Side-chain replacements in a minibinder against UPF0235 protein D6786_02875

The target was UPF0235 protein D6786_02875 from a Gammaproteobacteria bacterium.

Target sequence: MTWWRWEGEDLVLLLSIQPRARRDEVTGLHDGRLRLRITAPPVEGKANRHLLGWLADAFGVPRSRVELESGESGRRKRARIHAPGRLPEWFGRLGGEG

Starting minibinder sequence: SSELLELLQEIRAFAMRMFLEQFERLRRRLARARARARRSGGSRRAQRRIRRLKRRRRRLGNASNELMDRLDRLIAEAQQ

This is the structural model for those sequences.
């Protein structure tokens, strides 16, 4: 199953989050999910807020167009991006790898 | 690994590149259409153009989902 899927104008992503990293970065695919390191500490509110902001910047949309659908507590998350303004380079590179 | 598996994986990568190219083309057209709408005060013709381009983007996304699902199934079958 692909770690990304379009639902109407929305892009849905399956993620595996690693908090407390030295820098925000996509590290590849793992277990059918996009593995993403984030600098935020593993405090639920802070990590989720940081992730959604990072995704908003990456896909060229306001923060209000990014929401967390599941995985509010835990590393495995589902995020929804409403009407992405752009697709980042790593999306194209990793999207063809499955 | 079979030659079929390699071919399917190459087709998958190519399909993704073509999708990205088409998405970028639509993004640029939408940006221009929105700029034109702002200059024209949001005319009905300008709004219809924006709606048409958004429909194309939706169809592109749906087609990408379907193609990748089919390729994933074929790749899984080729690995058996």
């Amino acid at each position: 199953m692909t770690w990304w899927r379009w639902e109407g104008e929305d892009l849905v992503l399956l993620l595996s989050i690693q908090p407390r990293a030295r820098r925000d970065e996509v590290t590849g695919l793992h277990d059918g999910r996009l593995r993403l390191r984030i600098t935020a500490p593993p405090v639920e509110g802070k990590a989720n807020r940081h992730l959604l902001g990072w995704l908003a910047d990456a896909f060229g949309v306001p923060r209000s167009r990014v929401e967390l659908e599941s995985g509010e507590s835990g590393r495995r998350k589902r995020a929804r991006i409403h009407a992405p303004g752009r697709l980042p380079e790593w999306f194209g590179r990793l999207g063809g790898e499955g | 690994s079979s030659e079929l598996l390699e071919l399917l994986q190459e087709i998958r990568a190519f399909a993704m590149r073509m999708f990205l190219e088409q998405f970028e083309r639509l993004r640029r057209r939408l940006a221009r259409a929105r700029a034109r709408a702002r200059r024209s005060g949001g005319s009905r013709r300008a709004q219809r153009r924006i709606r048409r381009l958004k429909r194309r983007r939706r169809r592109l996304g749906n087609a990408s989902n379907e193609l990748m699902d089919r390729l994933d199934r074929l790749i899984a079958e080729a690995q058996q």

All structures and binding outcomes described here were predicted by computation, and none was measured in an assay.

Trial 1 made the replacement E24->M in the binder's first helix, where the glutamate had no lasting contact with the target. The resulting binder was expected to bind less avidly than the starting sequence, which remained the working design. The methionine also stayed clear of the target, while binder R27 left target R86 and hydrogen-bonded to the G85 backbone. These small shifts did not explain the loss.

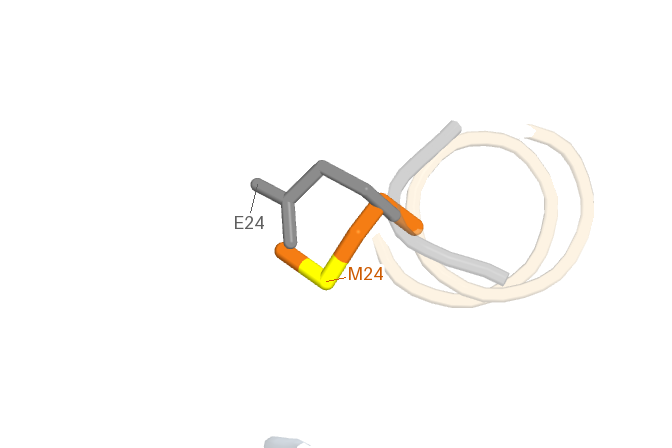
E24->M, with no target residue near enough to draw; in close-ups the old side chain is gray, the new one orange and target residues blue. Throughout, dashed lines are the polar contacts of just the one model drawn; some don't hold up in repeat predictions, and the text doesn't count them.

Trial 2 introduced R12->N in the first helix. The arginine had rested against target G96 and hydrogen-bonded to the backbone of E97. The predictions suggested that this variant might well bind less tightly than the working design. The asparagine still touched G96 but bonded to that residue's backbone instead. Arginine's length and positive charge probably suited the acidic end of the target chain better.

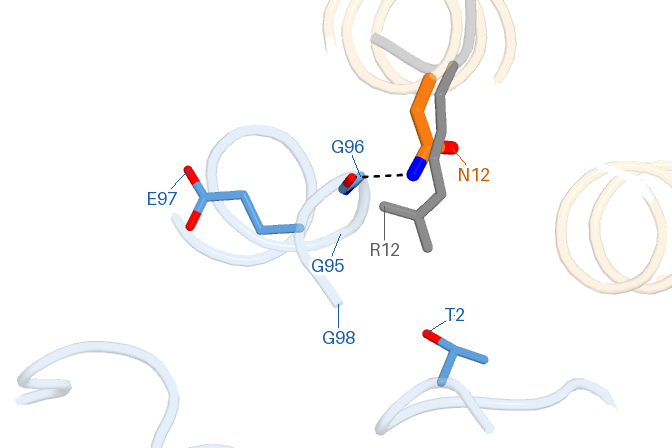
R12->N beside target G95, G96 and E97.

Trial 3 tested R58->Y in the second helix, where the arginine lay along the target's G8 and E9 loop and formed a salt bridge with E9. The replacement was a predicted loss for binding. Tyrosine touched only G8, and the minor contacts gained elsewhere apparently could not make up for the missing charge pair.

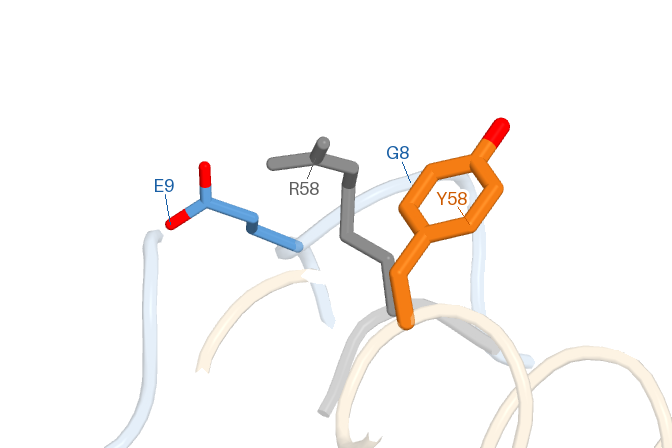
R58->Y beside target G8 and E9.

Trial 4 combined G61->S/N65->M in the second helix. Binder G61 had grazed target W6, while N65 lay against the target strand at R5 and W6 and hydrogen-bonded to the W6 backbone. This binder was expected to bind far less avidly than the working design. It could not be placed reliably on the target. Methionine cannot reproduce an amide's hydrogen bonding, a plausible cause, although the serine may also have contributed.

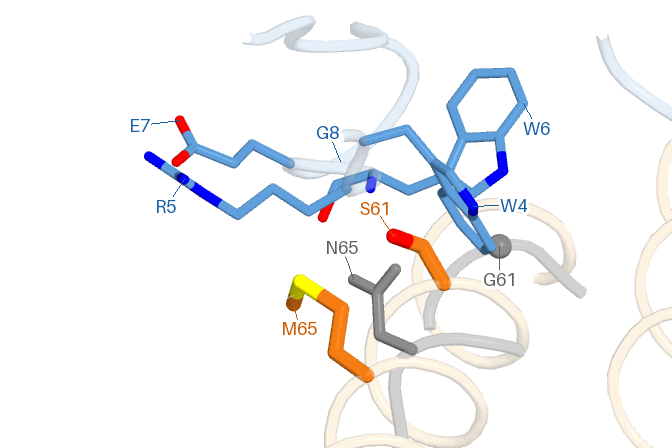
G61->S/N65->M along target residues W4 to G8.

Trial 5 paired R12->E/L20->Y in the first helix. Binder R12 had engaged target G96 and E97, and L20 had nestled against target L87 and G92. In the model, the variant appeared to bind far less tightly than the working design. The glutamate touched only G95, and although the tyrosine kept leucine's partners, binder F19 lost both target W6 and L87. A negative charge near E97, a ring too bulky for its site, or both could have been responsible.

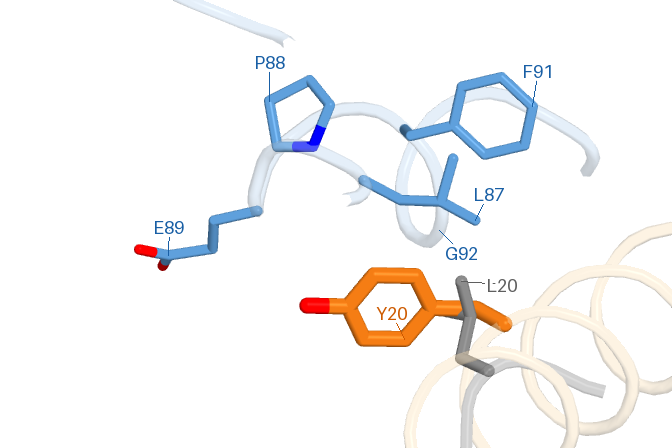
L20->Y, one of the two replacements, among target L87, F91 and G92.

Trial 6 changed the same leucine, the neighbor of target L87 and G92, by L20->K alone. This was a large predicted loss for binding. The lysine kept L87 but traded G92 for target E89, and binder F19 again came away from W6 and L87. A flexible, charged side chain seemed a poor substitute for compact leucine in this nonpolar cluster.

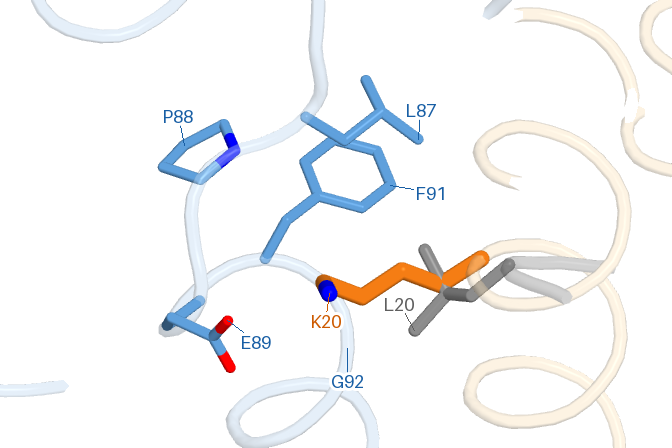
L20->K among target L87, E89 and G92.

Trial 7 applied G61->E/N65->S to the glycine that skirted target W6 and the asparagine bonded to its backbone. The binder was expected to bind far less avidly than the working design. No dependable arrangement of the complex emerged. Serine may have been too short to reach the strand, and glutamate brought charge next to the tryptophan ring, but this trial could not separate the two effects.

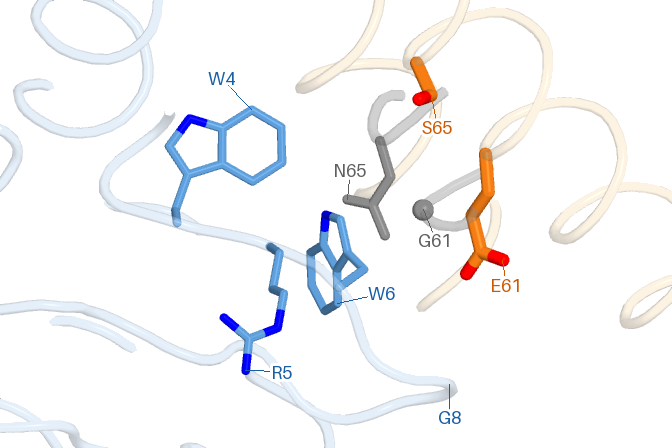
G61->E/N65->S near target W4, R5, W6 and G8.

Trial 8 made M16->K in the first helix. The methionine had sat between target W4 and the target helix bearing F91, G92, G95 and G96. By prediction, this variant might well bind far less tightly than the working design. Its position on the target became uncertain. Aromatic rings and glycines form a nonpolar hollow with little to offset a buried charge, which probably explained why lysine failed despite its similar length.

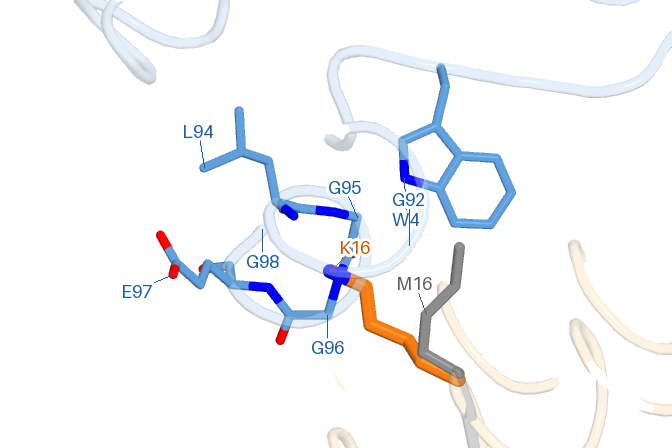
M16->K laid onto the working design's pose, with target W4, G92, G95 and G96.

Trial 9 tested R12->Q at the arginine that met target G96 and the E97 backbone. The replacement was computed to be a loss for binding. Glutamine stayed against G96 but made no hydrogen bond to E97. As with asparagine, a neutral amide apparently lacked the reach or charge that served here.

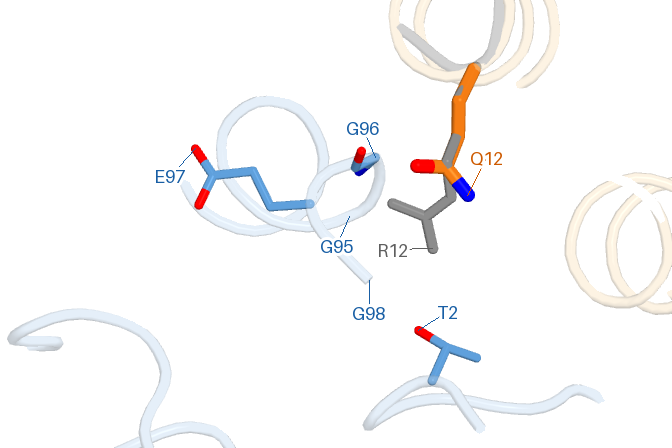
R12->Q beside target G95, G96 and E97.

Trial 10 combined R12->Q/R57->I. Binder R12 had contacted target G96 and E97, while R57, in the second helix, had only brushed target E9, A83 and P84. This binder was expected to bind less avidly than the working design. Glutamine again lacked the E97 bond, and isoleucine made no persistent contact. Binder E24 and R27 gained backbone hydrogen bonds to target L87 and P84, respectively. Since R12->Q was unfavorable by itself, the isoleucine's role remained unclear.

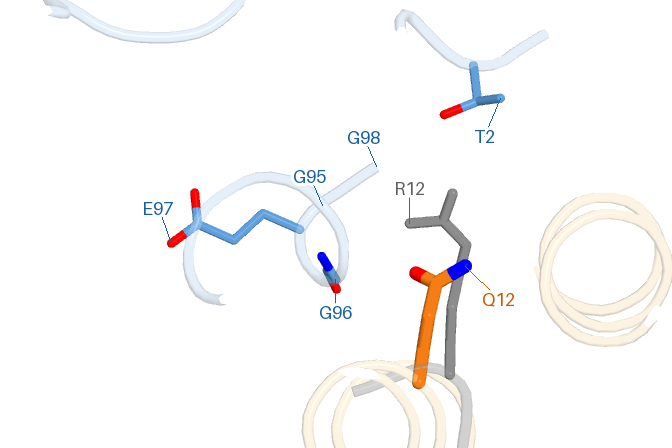
R12->Q, one of the two replacements, near target G96 and E97.

Trial 11 introduced G61->I/N62->L in the second helix. The glycine had lightly touched target W6, and the asparagine had no regular partner on the target. The modelled variant appeared to bind less tightly than the working design. Isoleucine pressed against W6 and leucine made no lasting contact, but binder F23, R58 and N65 lost their contacts with target W6, G8 and R5, respectively. The added bulk may have wedged the surfaces apart, though neither replacement was tested alone.

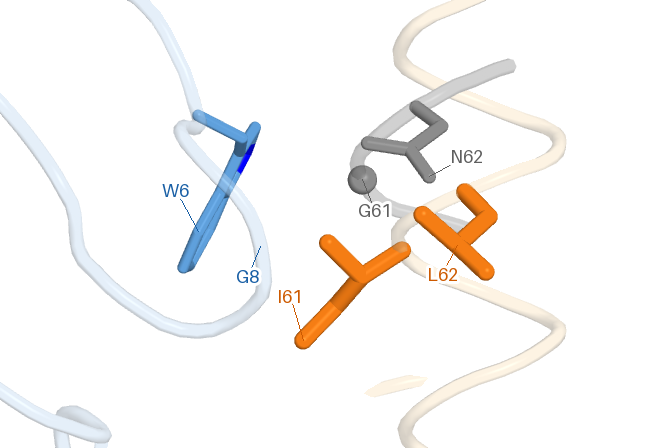
G61->I/N62->L near target W6 and G8.

Trial 12 examined G61->E by itself, at the glycine just within reach of target W6. It was a large predicted loss for binding. The model gave no trustworthy binding geometry, so this replacement could have sufficed for the result of trial 7. Because isoleucine here had still allowed a defined complex, the likely problem went beyond size to an acidic group confined near target W6 and E9.

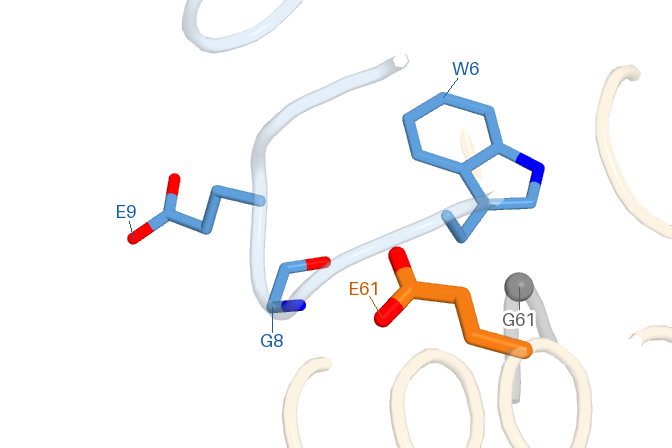
G61->E near target W6, G8 and E9.

Trial 13 made R58->K/N65->R, changing both the salt-bridge partner of target E9 and the residue bonded to the target W6 backbone. The binder was expected to bind far less avidly than the working design. It found no well-defined position on the target. An arginine at 65 might have crowded the strand and repelled target R5, while the shorter lysine might have paired less well with E9.

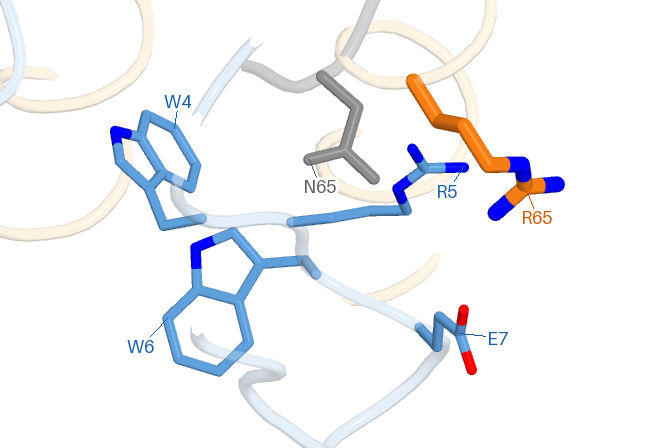
N65->R, one of the two replacements, beside target W4, R5, W6 and E7.

Trial 14 tested S64->A in the second helix, where the serine had made only glancing contact with target W4. The predictions indicated that this variant might well bind more tightly than the working design, and it became the new working design. Alanine settled against W4, while binder F23 gave up its contact with target R86. A methyl group probably suited the tryptophan ring better than a hydroxyl, and alanine also tends to stabilize helices.

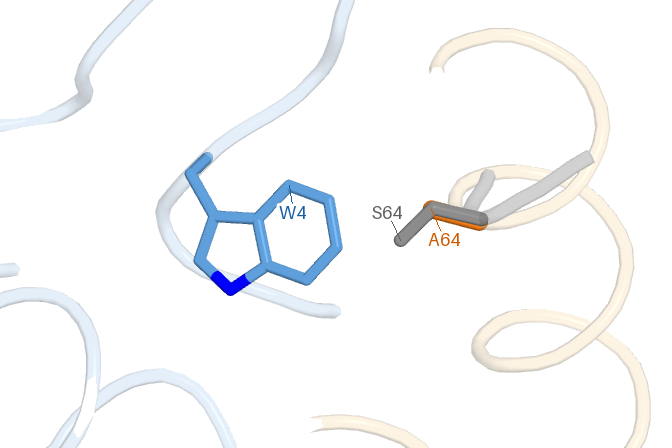
S64->A beside target W4.

Trial 15 added N65->F/M68->V to the design now carrying A64. Binder N65 had held the target strand at R5 and W6, and M68, one turn further along, had covered target W4. The pair was a large predicted loss for binding. The complex could not be modelled with confidence. Phenylalanine offered no side-chain hydrogen bond, and valine is shorter than methionine and less suited to a helix, so either could have been at fault.

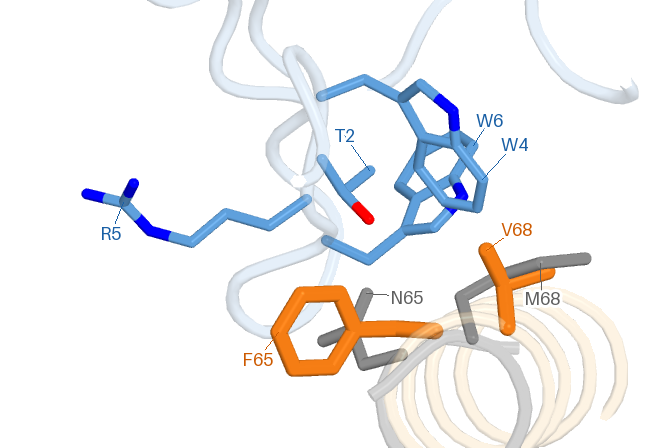
N65->F/M68->V near target T2, W4, R5 and W6.

Trial 16 combined F23->Y/D72->L. Binder F23, in the first helix, had lain against target W6 and L87, and D72, in the second, had scarcely reached target M1 and T2. This binder was expected to bind more avidly than the working design, and both replacements were carried forward. Tyrosine kept the ring's contacts and added target P84, hydrogen-bonding to its backbone. Leucine leaned on T2, and binder L20 gained contact with target F91. The hydroxyl and the added nonpolar surface were both plausible contributors, and neither could be credited separately.

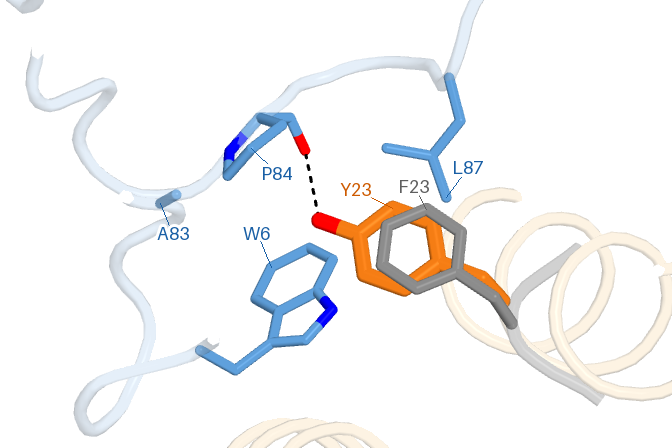
F23->Y, one of the two replacements, among target W6, A83, P84 and L87.

Trial 17 made L20->F at the leucine now touching target L87, F91 and G92. The computed variant appeared to bind less tightly than the working design, which was retained. Phenylalanine kept L87 and G92 but exchanged F91 for target P88 and E89, and binder R12 lost its bond to the E97 backbone. Together with the tyrosine and lysine variants, this suggested that the site needed leucine's shape as well as its nonpolar character.

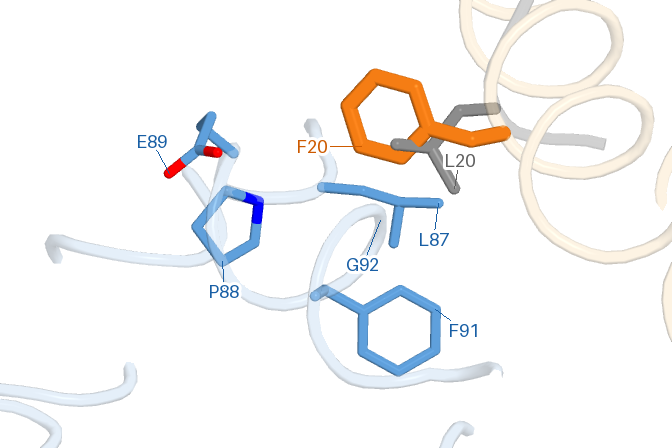
L20->F among target L87, P88, E89, F91 and G92.

The best design overall carried F23->Y/S64->A/D72->L. It was predicted to bind far better than the starting design, with a confidently modelled interface.

Final sequence: SSELLELLQEIRAFAMRMFLEQYERLRRRLARARARARRSGGSRRAQRRIRRLKRRRRRLGNAANELMDRLLRLIAEAQQ

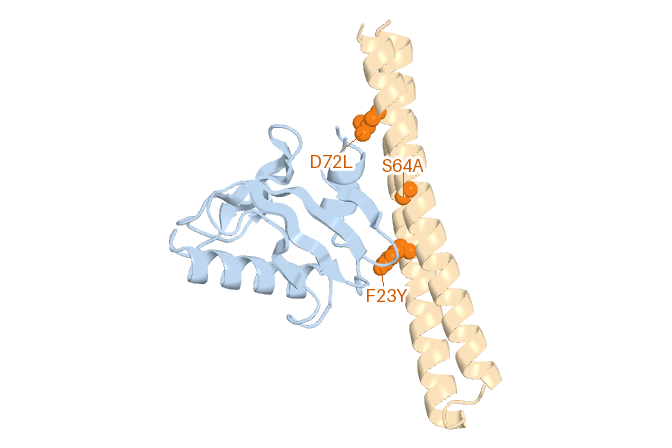
The final complex, with the target pale blue, the binder pale orange and the side chains that differ from the start shown as orange spheres.

The predictions favored a binder that covered the target's W4, W6, L87 and glycine-rich helix with closely fitted nonpolar side chains. These were methionine at binder position 16, leucine at 20, aromatic rings at 19 and 23, and alanine at 64 alongside methionine at 68, although F19 was never varied and M68 never alone. Tyrosine at 23, bonded to the target P84 backbone, and leucine at 72, against target T2, were favored as a pair.

Around this core, the predictions favored arginine at 12 for the target E97 backbone and at 58 for a salt bridge with target E9. In the final model, binder R57 also paired with E9, and D69 with target R5. Asparagine at 65, bonded to the target W6 backbone, appeared worth keeping, though it was only ever replaced together with another residue, and no tested alternative improved on glycine at 61. The changes to avoid were charge at 16, 20 or 61, aromatic bulk at 20, and removal of the arginines at 12 and 58.